Scientist: The target is an L-arabinokinase-like protein from flowering plants, possibly a single domain of it: MVGIEQKGDGVRKHRPLVFAYYVTGHGFGHATRVVEVVRHLINAGHIVHAVTGAPDFVFTSEIQSPRLFIRKYSETAVVPRDSILTTEVEWLKSIKADLVVSDVVPVACRAAADAGIRSVCVTNFR

The starting binder is a nanobody: QVQLQESGGGLVQAGGSLRLSCAASGSTLSDYIVGWYRQAPGKEREFVAGITLNDYTLYADSVKGRFTISRDNAKNTVYLQMNSLKPEDTAVYYCAVITRALSLEGIYSASSYDYWGQGTQVTVSS

Predicted complex (target, then binder):
């Protein structure tokens, strides 16, 4: 699809990666797209921790795999606190996350940076 | 349909060691979260240890530091190494598997496990 050449061997990545996929609990149409991405990651053999404020059934009704873990995101709608950031950094290290994906969850990219983990941050606008 | 068989139980003196094995037929254990539970006479079944597909391990406080769960995917087997055994470790030990998405904390809950083995007796004499 995209023409960015990868000069590496590019043949195999047989080691499962651990993804921490942060997704907002708002906008259920948004969740449908996230579930499809998560399904593809699971089907590729990766481990995914979906971190969300949305109900568990958004994911568990669509994906029946023990490679998928659901974690409740406890941020309030008002203001994230420093203790929330510290908690997420510690958690990312504890699961040995390889990549953090943030789907409109601001604390996730800060936590990834503080943990020394690569991140991809998705935003709906600039 | 997953069929599980435990082995390695027996009689051992306090301070001794045993290694339990959990083998599957007709399925691949590397696709599942595997847990060990135990049940002493007249008591409820209790969580002992669990291991995820990427070898993240969890232990009941009562066995932490003495028991080690491990996975050998080449042999389609999960092990429970039990060291420094005590009379209160006497129980029937069961392996079980989780086949669906869950929270990480759900690994501690017996209701999360879909298939169970027949059990193997461990008796620790003083």

Numbering each chain sequentially, how does the binder sit?

Colleague: Its CDR3 runs along a target strand, with binder L102 making backbone hydrogen bonds to target L68 and I70, and binder A101 to loop residue S65. Binder I33, T52, L102 and L104 gather around target F69, while binder L53 covers target P66 and R67. Every structure and binding effect here is computed rather than measured, however plausible it sounds.

Scientist: Does R100S/L102T undermine what the starting design does well?

Colleague: No, it is predicted to build on it, and this mutant becomes the incumbent. In CDR3, S100 brushes target Q64, S65 and P66 as arginine did, and T102 keeps leucine's backbone bonds and contact with F69. These unchanged contacts don't explain the gain.

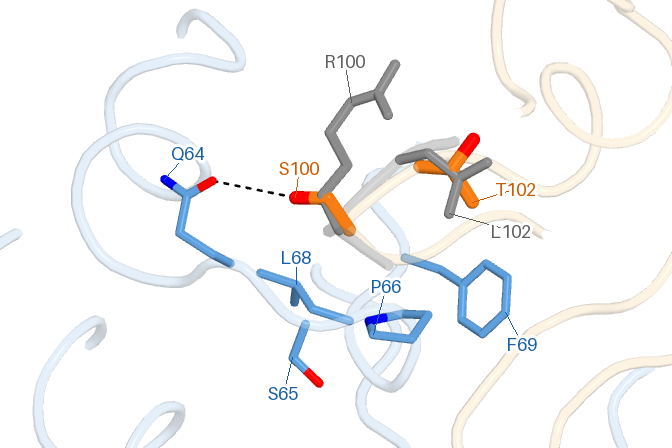
R100S/L102T near target Q64, S65, P66, L68 and F69, with old side chains gray, new ones orange and target residues blue. Here and below, any dashes link polar atoms that lie close in one sampled model; the description keeps to bonds found in a majority of the models.

Scientist: Is binding lost with Y32L/T99I/S100G?

Colleague: Yes, predicted binding declines sharply. Before and after, binder position 32 in CDR1 only grazes target P66, and positions 99 and 100 graze Q64 through P66. Glycine might loosen CDR3, but the contacts show no cause.

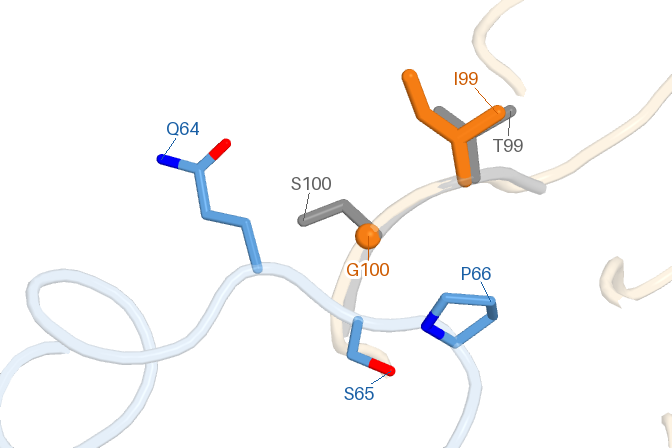
T99I and S100G beside target Q64, S65 and P66.

Scientist: Does T28S/A101S/L104E improve complementarity with the target?

Colleague: Yes, modelled binding improves, giving a new incumbent. Binder S101 keeps alanine's contacts, adds target T60 and hydrogen-bonds to the I63 backbone. E104 trades leucine's contact with target H49 for a salt bridge to R71 and a backbone bond to I70, while staying against F69. Binder N54 gains a hydrogen bond to H49, though T102 loses its bond to L68. Position 28 makes no steady contact, so the new polar partnerships probably account for the gain.

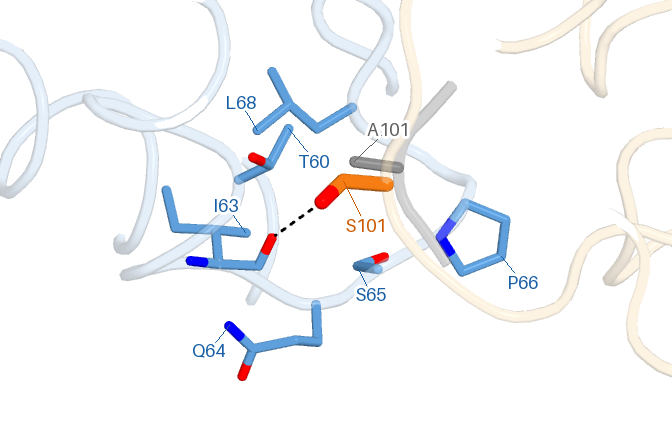
A101S among target T60, I63, S65 and L68.

Scientist: Does N54T/S100V/S101N undermine the incumbent's strengths?

Colleague: Yes, severely, and the prediction settles on no reliable placement. In the incumbent, binder N54 in CDR2 hydrogen-bonds to target H49 and the I95 backbone, S100 touches Q64, and S101 nestles between T60 and L68. Threonine may not reach those partners, or asparagine may crowd position 101.

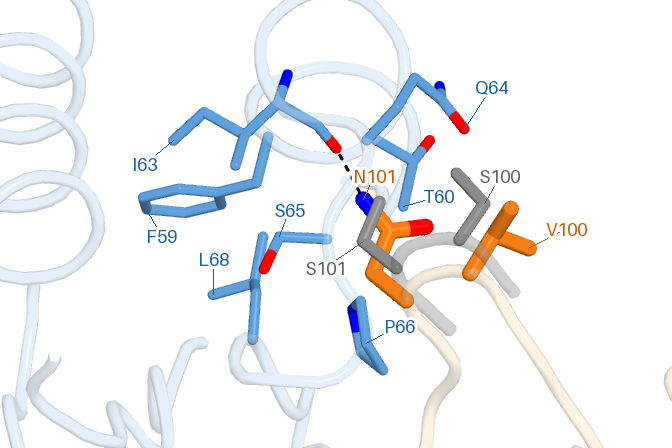
S100V and S101N near target T60, I63, Q64 and L68.

Scientist: Do we lose binding with T99I/E104Q/E105L?

Colleague: Yes, expected binding falls steeply, and the pose is uncertain. Binder T99 had little contact, and E105 sat near the like charge of target D56, so removing that acid might seem helpful. But glutamine at 104 cannot form the salt bridge to R71, which may outweigh any relief.

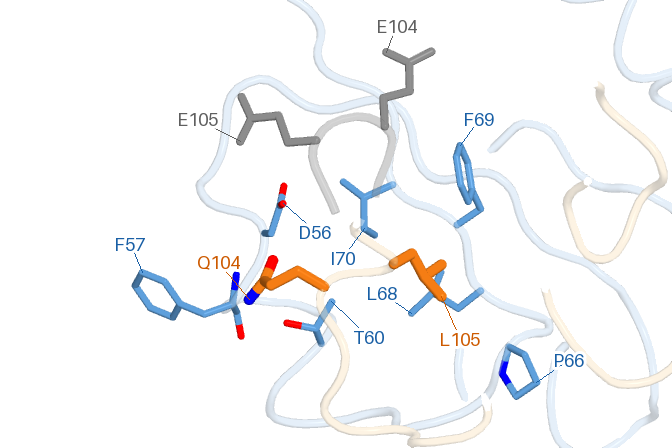
E104Q and E105L laid onto the incumbent's pose, near target D56, F69 and I70.

Scientist: Is the interface more complementary with S100D/S101L?

Colleague: No, predicted binding is far worse, with no dependable docking. Aspartate would put a charge beside target Q64. Leucine lacks the hydroxyl that binder S101 offers to the I63 backbone, and may be too bulky there.

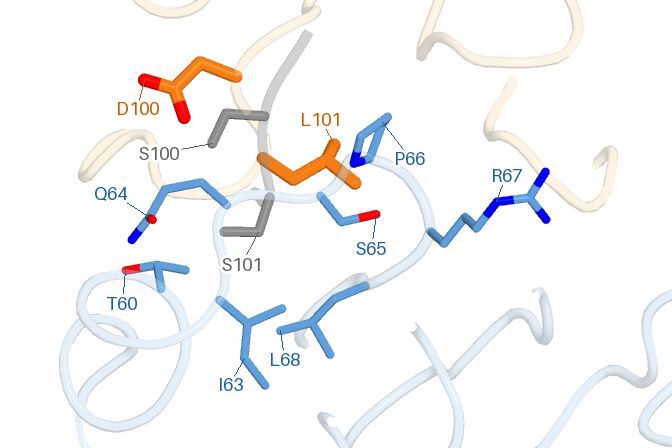
S100D and S101L superimposed on the incumbent's pose, by target T60, I63, Q64 and L68.

Scientist: Does S100A/S101G/E104D erode what the incumbent does well?

Colleague: Yes, the mutant is computed to be much worse and cannot be placed with confidence. Shrinking both binder serines removes their hydroxyls beside target I63 and Q64. Aspartate keeps the charge at 104 but may fall short of R71, although this combination cannot establish that.

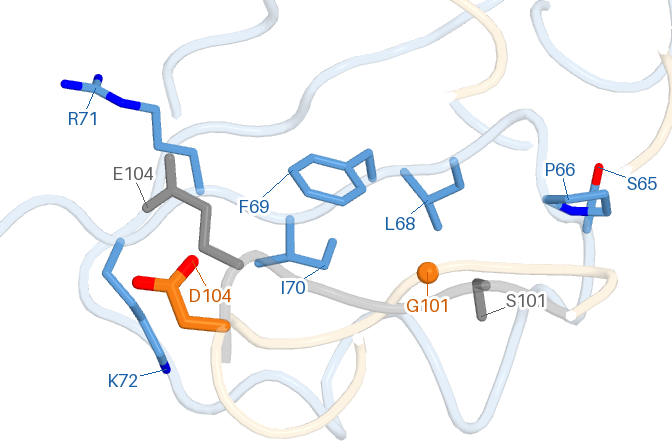
S101G and E104D overlaid on the incumbent's pose, along target S65, L68, F69 and R71.

Scientist: Is binding lost with L53W/S101V?

Colleague: Yes, modelled binding drops heavily, leaving the arrangement unresolved. Binder L53 in CDR2 lay against target P66 and R67, where tryptophan needs much more room. Valine at 101 adds a branch and removes the hydroxyl. Either could spoil the fit.

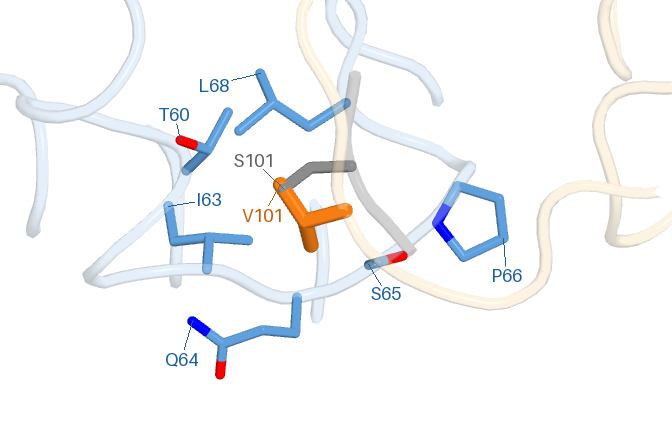
S101V set onto the incumbent's pose, among target T60, I63, S65 and L68.

Scientist: Does T102L/E104L, which restores both original leucines, improve complementarity?

Colleague: No, predicted binding worsens greatly. Binder L102 regains the backbone bond to target L68, but L104 retains only F69, losing the R71 salt bridge and the I70 bond. Binder N54 also loses its hydrogen bond to H49. I infer that hydrophobic contact alone is a poor substitute for this polar network.

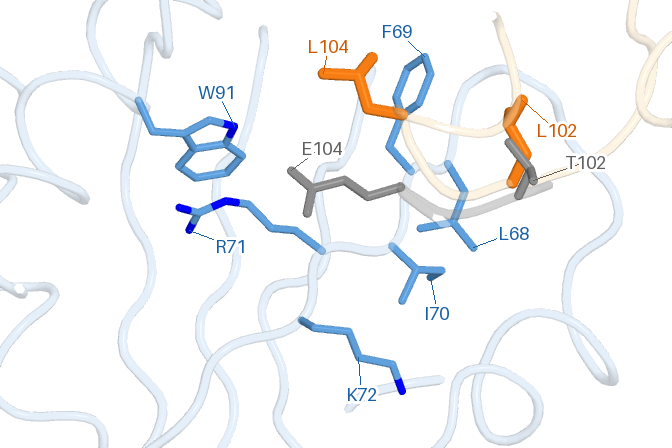
T102L and E104L along target L68, F69, I70 and R71.

Scientist: Does Y56R/S100R undercut the incumbent?

Colleague: Yes, badly, according to the prediction. Binder Y56 in CDR2 lay against target H49, F69, W91 and I95, whereas arginine keeps only I95. Binder N54 loses its hydrogen bonds too. R100 gains one to target Q64, but that apparently cannot repay the loss of a ring suited to this largely aromatic patch.

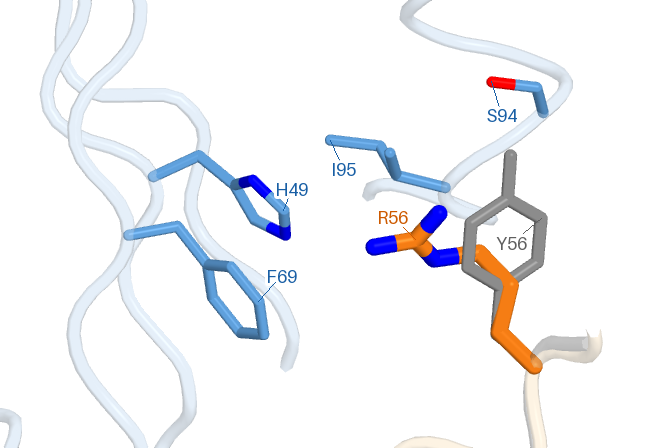
Y56R near target H49, F69, S94 and I95, with the old binder laid onto the new pose.

Scientist: Does L53G/S103R cost us binding?

Colleague: Yes, expected binding declines greatly, and no trustworthy pose emerges. Glycine removes the side chain covering target P66 and R67. Binder S103 hydrogen-bonded to target D56 and touched I70. Arginine complements that acid in charge, but may not fit the space.

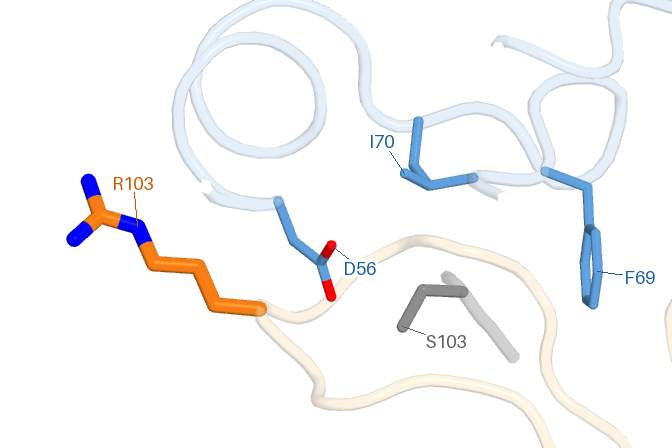
S103R placed on the incumbent's pose, near target D56, F69 and I70.

Scientist: Does L53V/S100N/E105S make a better match to the target?

Colleague: No, computed binding worsens. Binder V53 keeps target P66 and swaps R67 for I47, while N100 still meets Q64. S105 removes the like-charge pairing with target D56 and now only skims it. These contacts don't identify the cause.

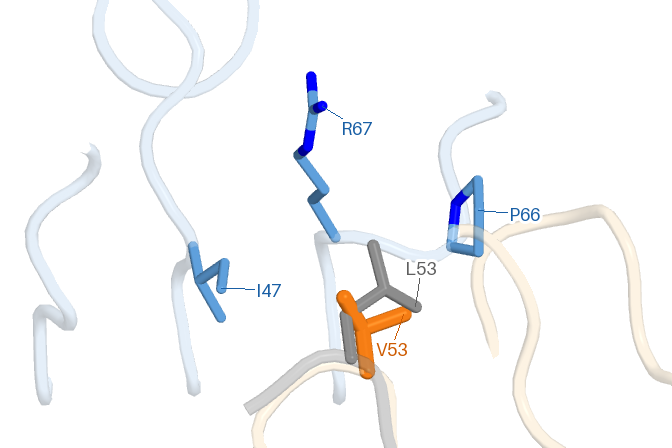
L53V beside target I47, P66 and R67.

Scientist: Does Y32Q/L53F undermine the incumbent's fit?

Colleague: Yes, it is predicted to be far worse, with the binder's position in doubt. Binder Y32 only grazed target P66, though its ring may help shape the loops. Phenylalanine at 53, like tryptophan, may be too large beside P66 and R67.

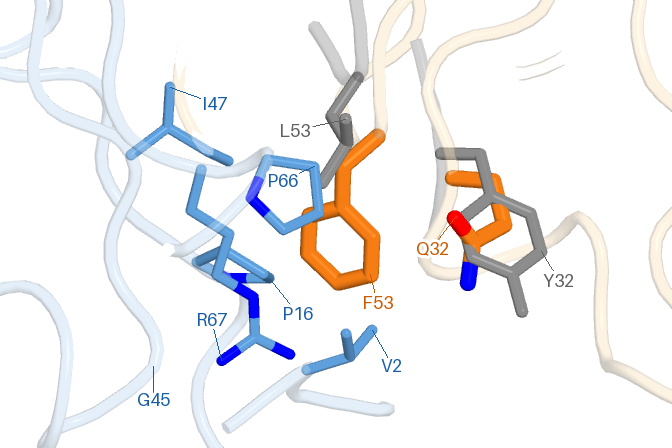
Y32Q and L53F near target I47, P66 and R67.

Scientist: Is binding lost with Y32S/E105K?

Colleague: Yes, predicted binding collapses, without a convincing pose. The binder again loses its ring near target P66. Lysine at 105 could attract target D56, but target K72 is also nearby and could repel it. The two changes cannot be separated.

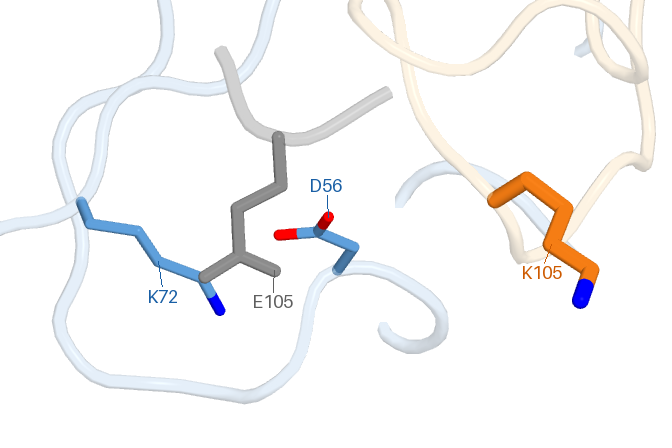
E105K mapped onto the incumbent's pose, near target D56 and K72.

Scientist: Does I33F/L53V/S109K improve complementarity?

Colleague: Yes, modelled binding improves, and this becomes the incumbent. Binder F33 in CDR1 meets target F69 as isoleucine did, perhaps benefiting from ring-to-ring contact. V53 again swaps R67 for I47, and position 109 has no steady contact either way. Binder Y32 settles against P66 and E104 adds a hydrogen bond to the K72 backbone, although N54 leaves target V18 and Y56 leaves F69. Since V53 also appeared in a weaker mutant, it doesn't ensure a gain.

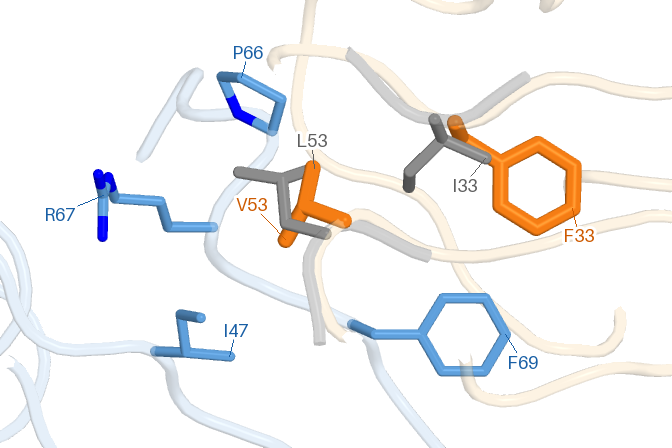
I33F and L53V against target I47, P66, R67 and F69.

Scientist: Does Y56F/S101Q/I107E undermine what this incumbent does well?

Colleague: Yes, predicted binding is much poorer, and the placement is unreliable. Phenylalanine cannot make binder Y56's hydrogen bond to target W91, glutamine may overfill the niche at 101, and glutamate puts a charge where binder I107 touched target F69. Any of these could contribute.

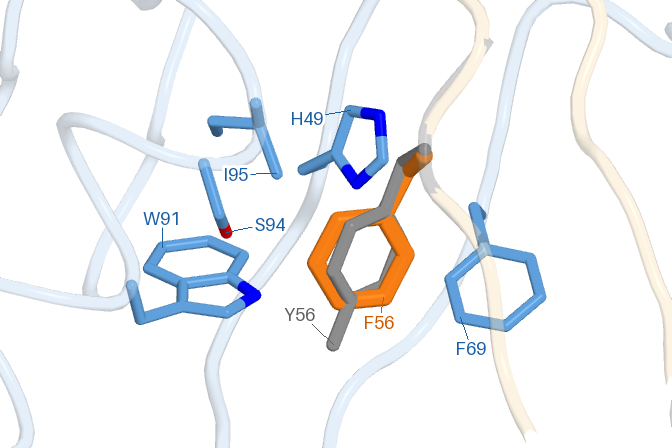
Y56F laid onto the incumbent's pose, among target H49, F69, W91, S94 and I95.

Scientist: Which design comes out best overall?

Colleague: The one carrying T28S/I33F/L53V/R100S/A101S/L102T/L104E/S109K, predicted to be far better than the start, with a confidently modelled interface: QVQLQESGGGLVQAGGSLRLSCAASGSSLSDYFVGWYRQAPGKEREFVAGITVNDYTLYADSVKGRFTISRDNAKNTVYLQMNSLKPEDTAVYYCAVITSSTSEEGIYKASSYDYWGQGTQVTVSS

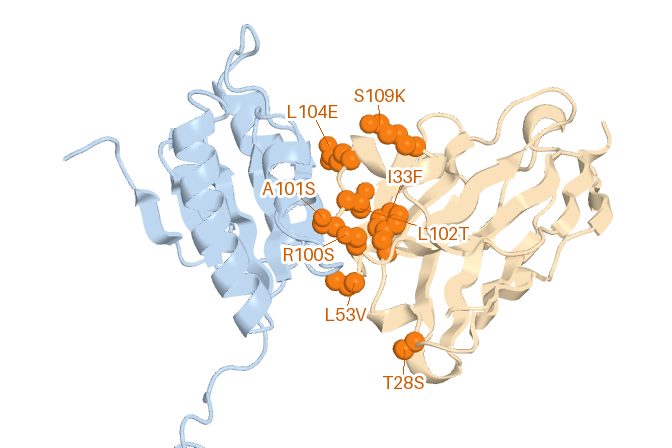
The final complex, with the target pale blue, the binder pale orange and side chains that differ from the start as orange spheres.

Scientist: What does this target want from a binder?

Colleague: The predictions favor a CDR3 whose backbone pairs with target S65 and I70, carrying small polar side chains: S101 for the I63 backbone, T102 beside F69 and S103 for target D56. They favor glutamate at binder 104 for target R71, and the final design's E105 also forms a salt bridge with K72, despite lying near D56.

Binder F33, T52, L58 and I107 surround target F69 with largely nonpolar surface. In CDR2, the favored pattern is a modest aliphatic side chain at 53 against target P66, N54 bonding to H49 and the I95 backbone, and Y56 against H49 and W91.

The predictions argue against bulk at binder 101 or 103, glycine or large rings at 53, and replacing Y32, Y56 or E104. Because the changes always come in combination, these preferences for individual positions remain inferences.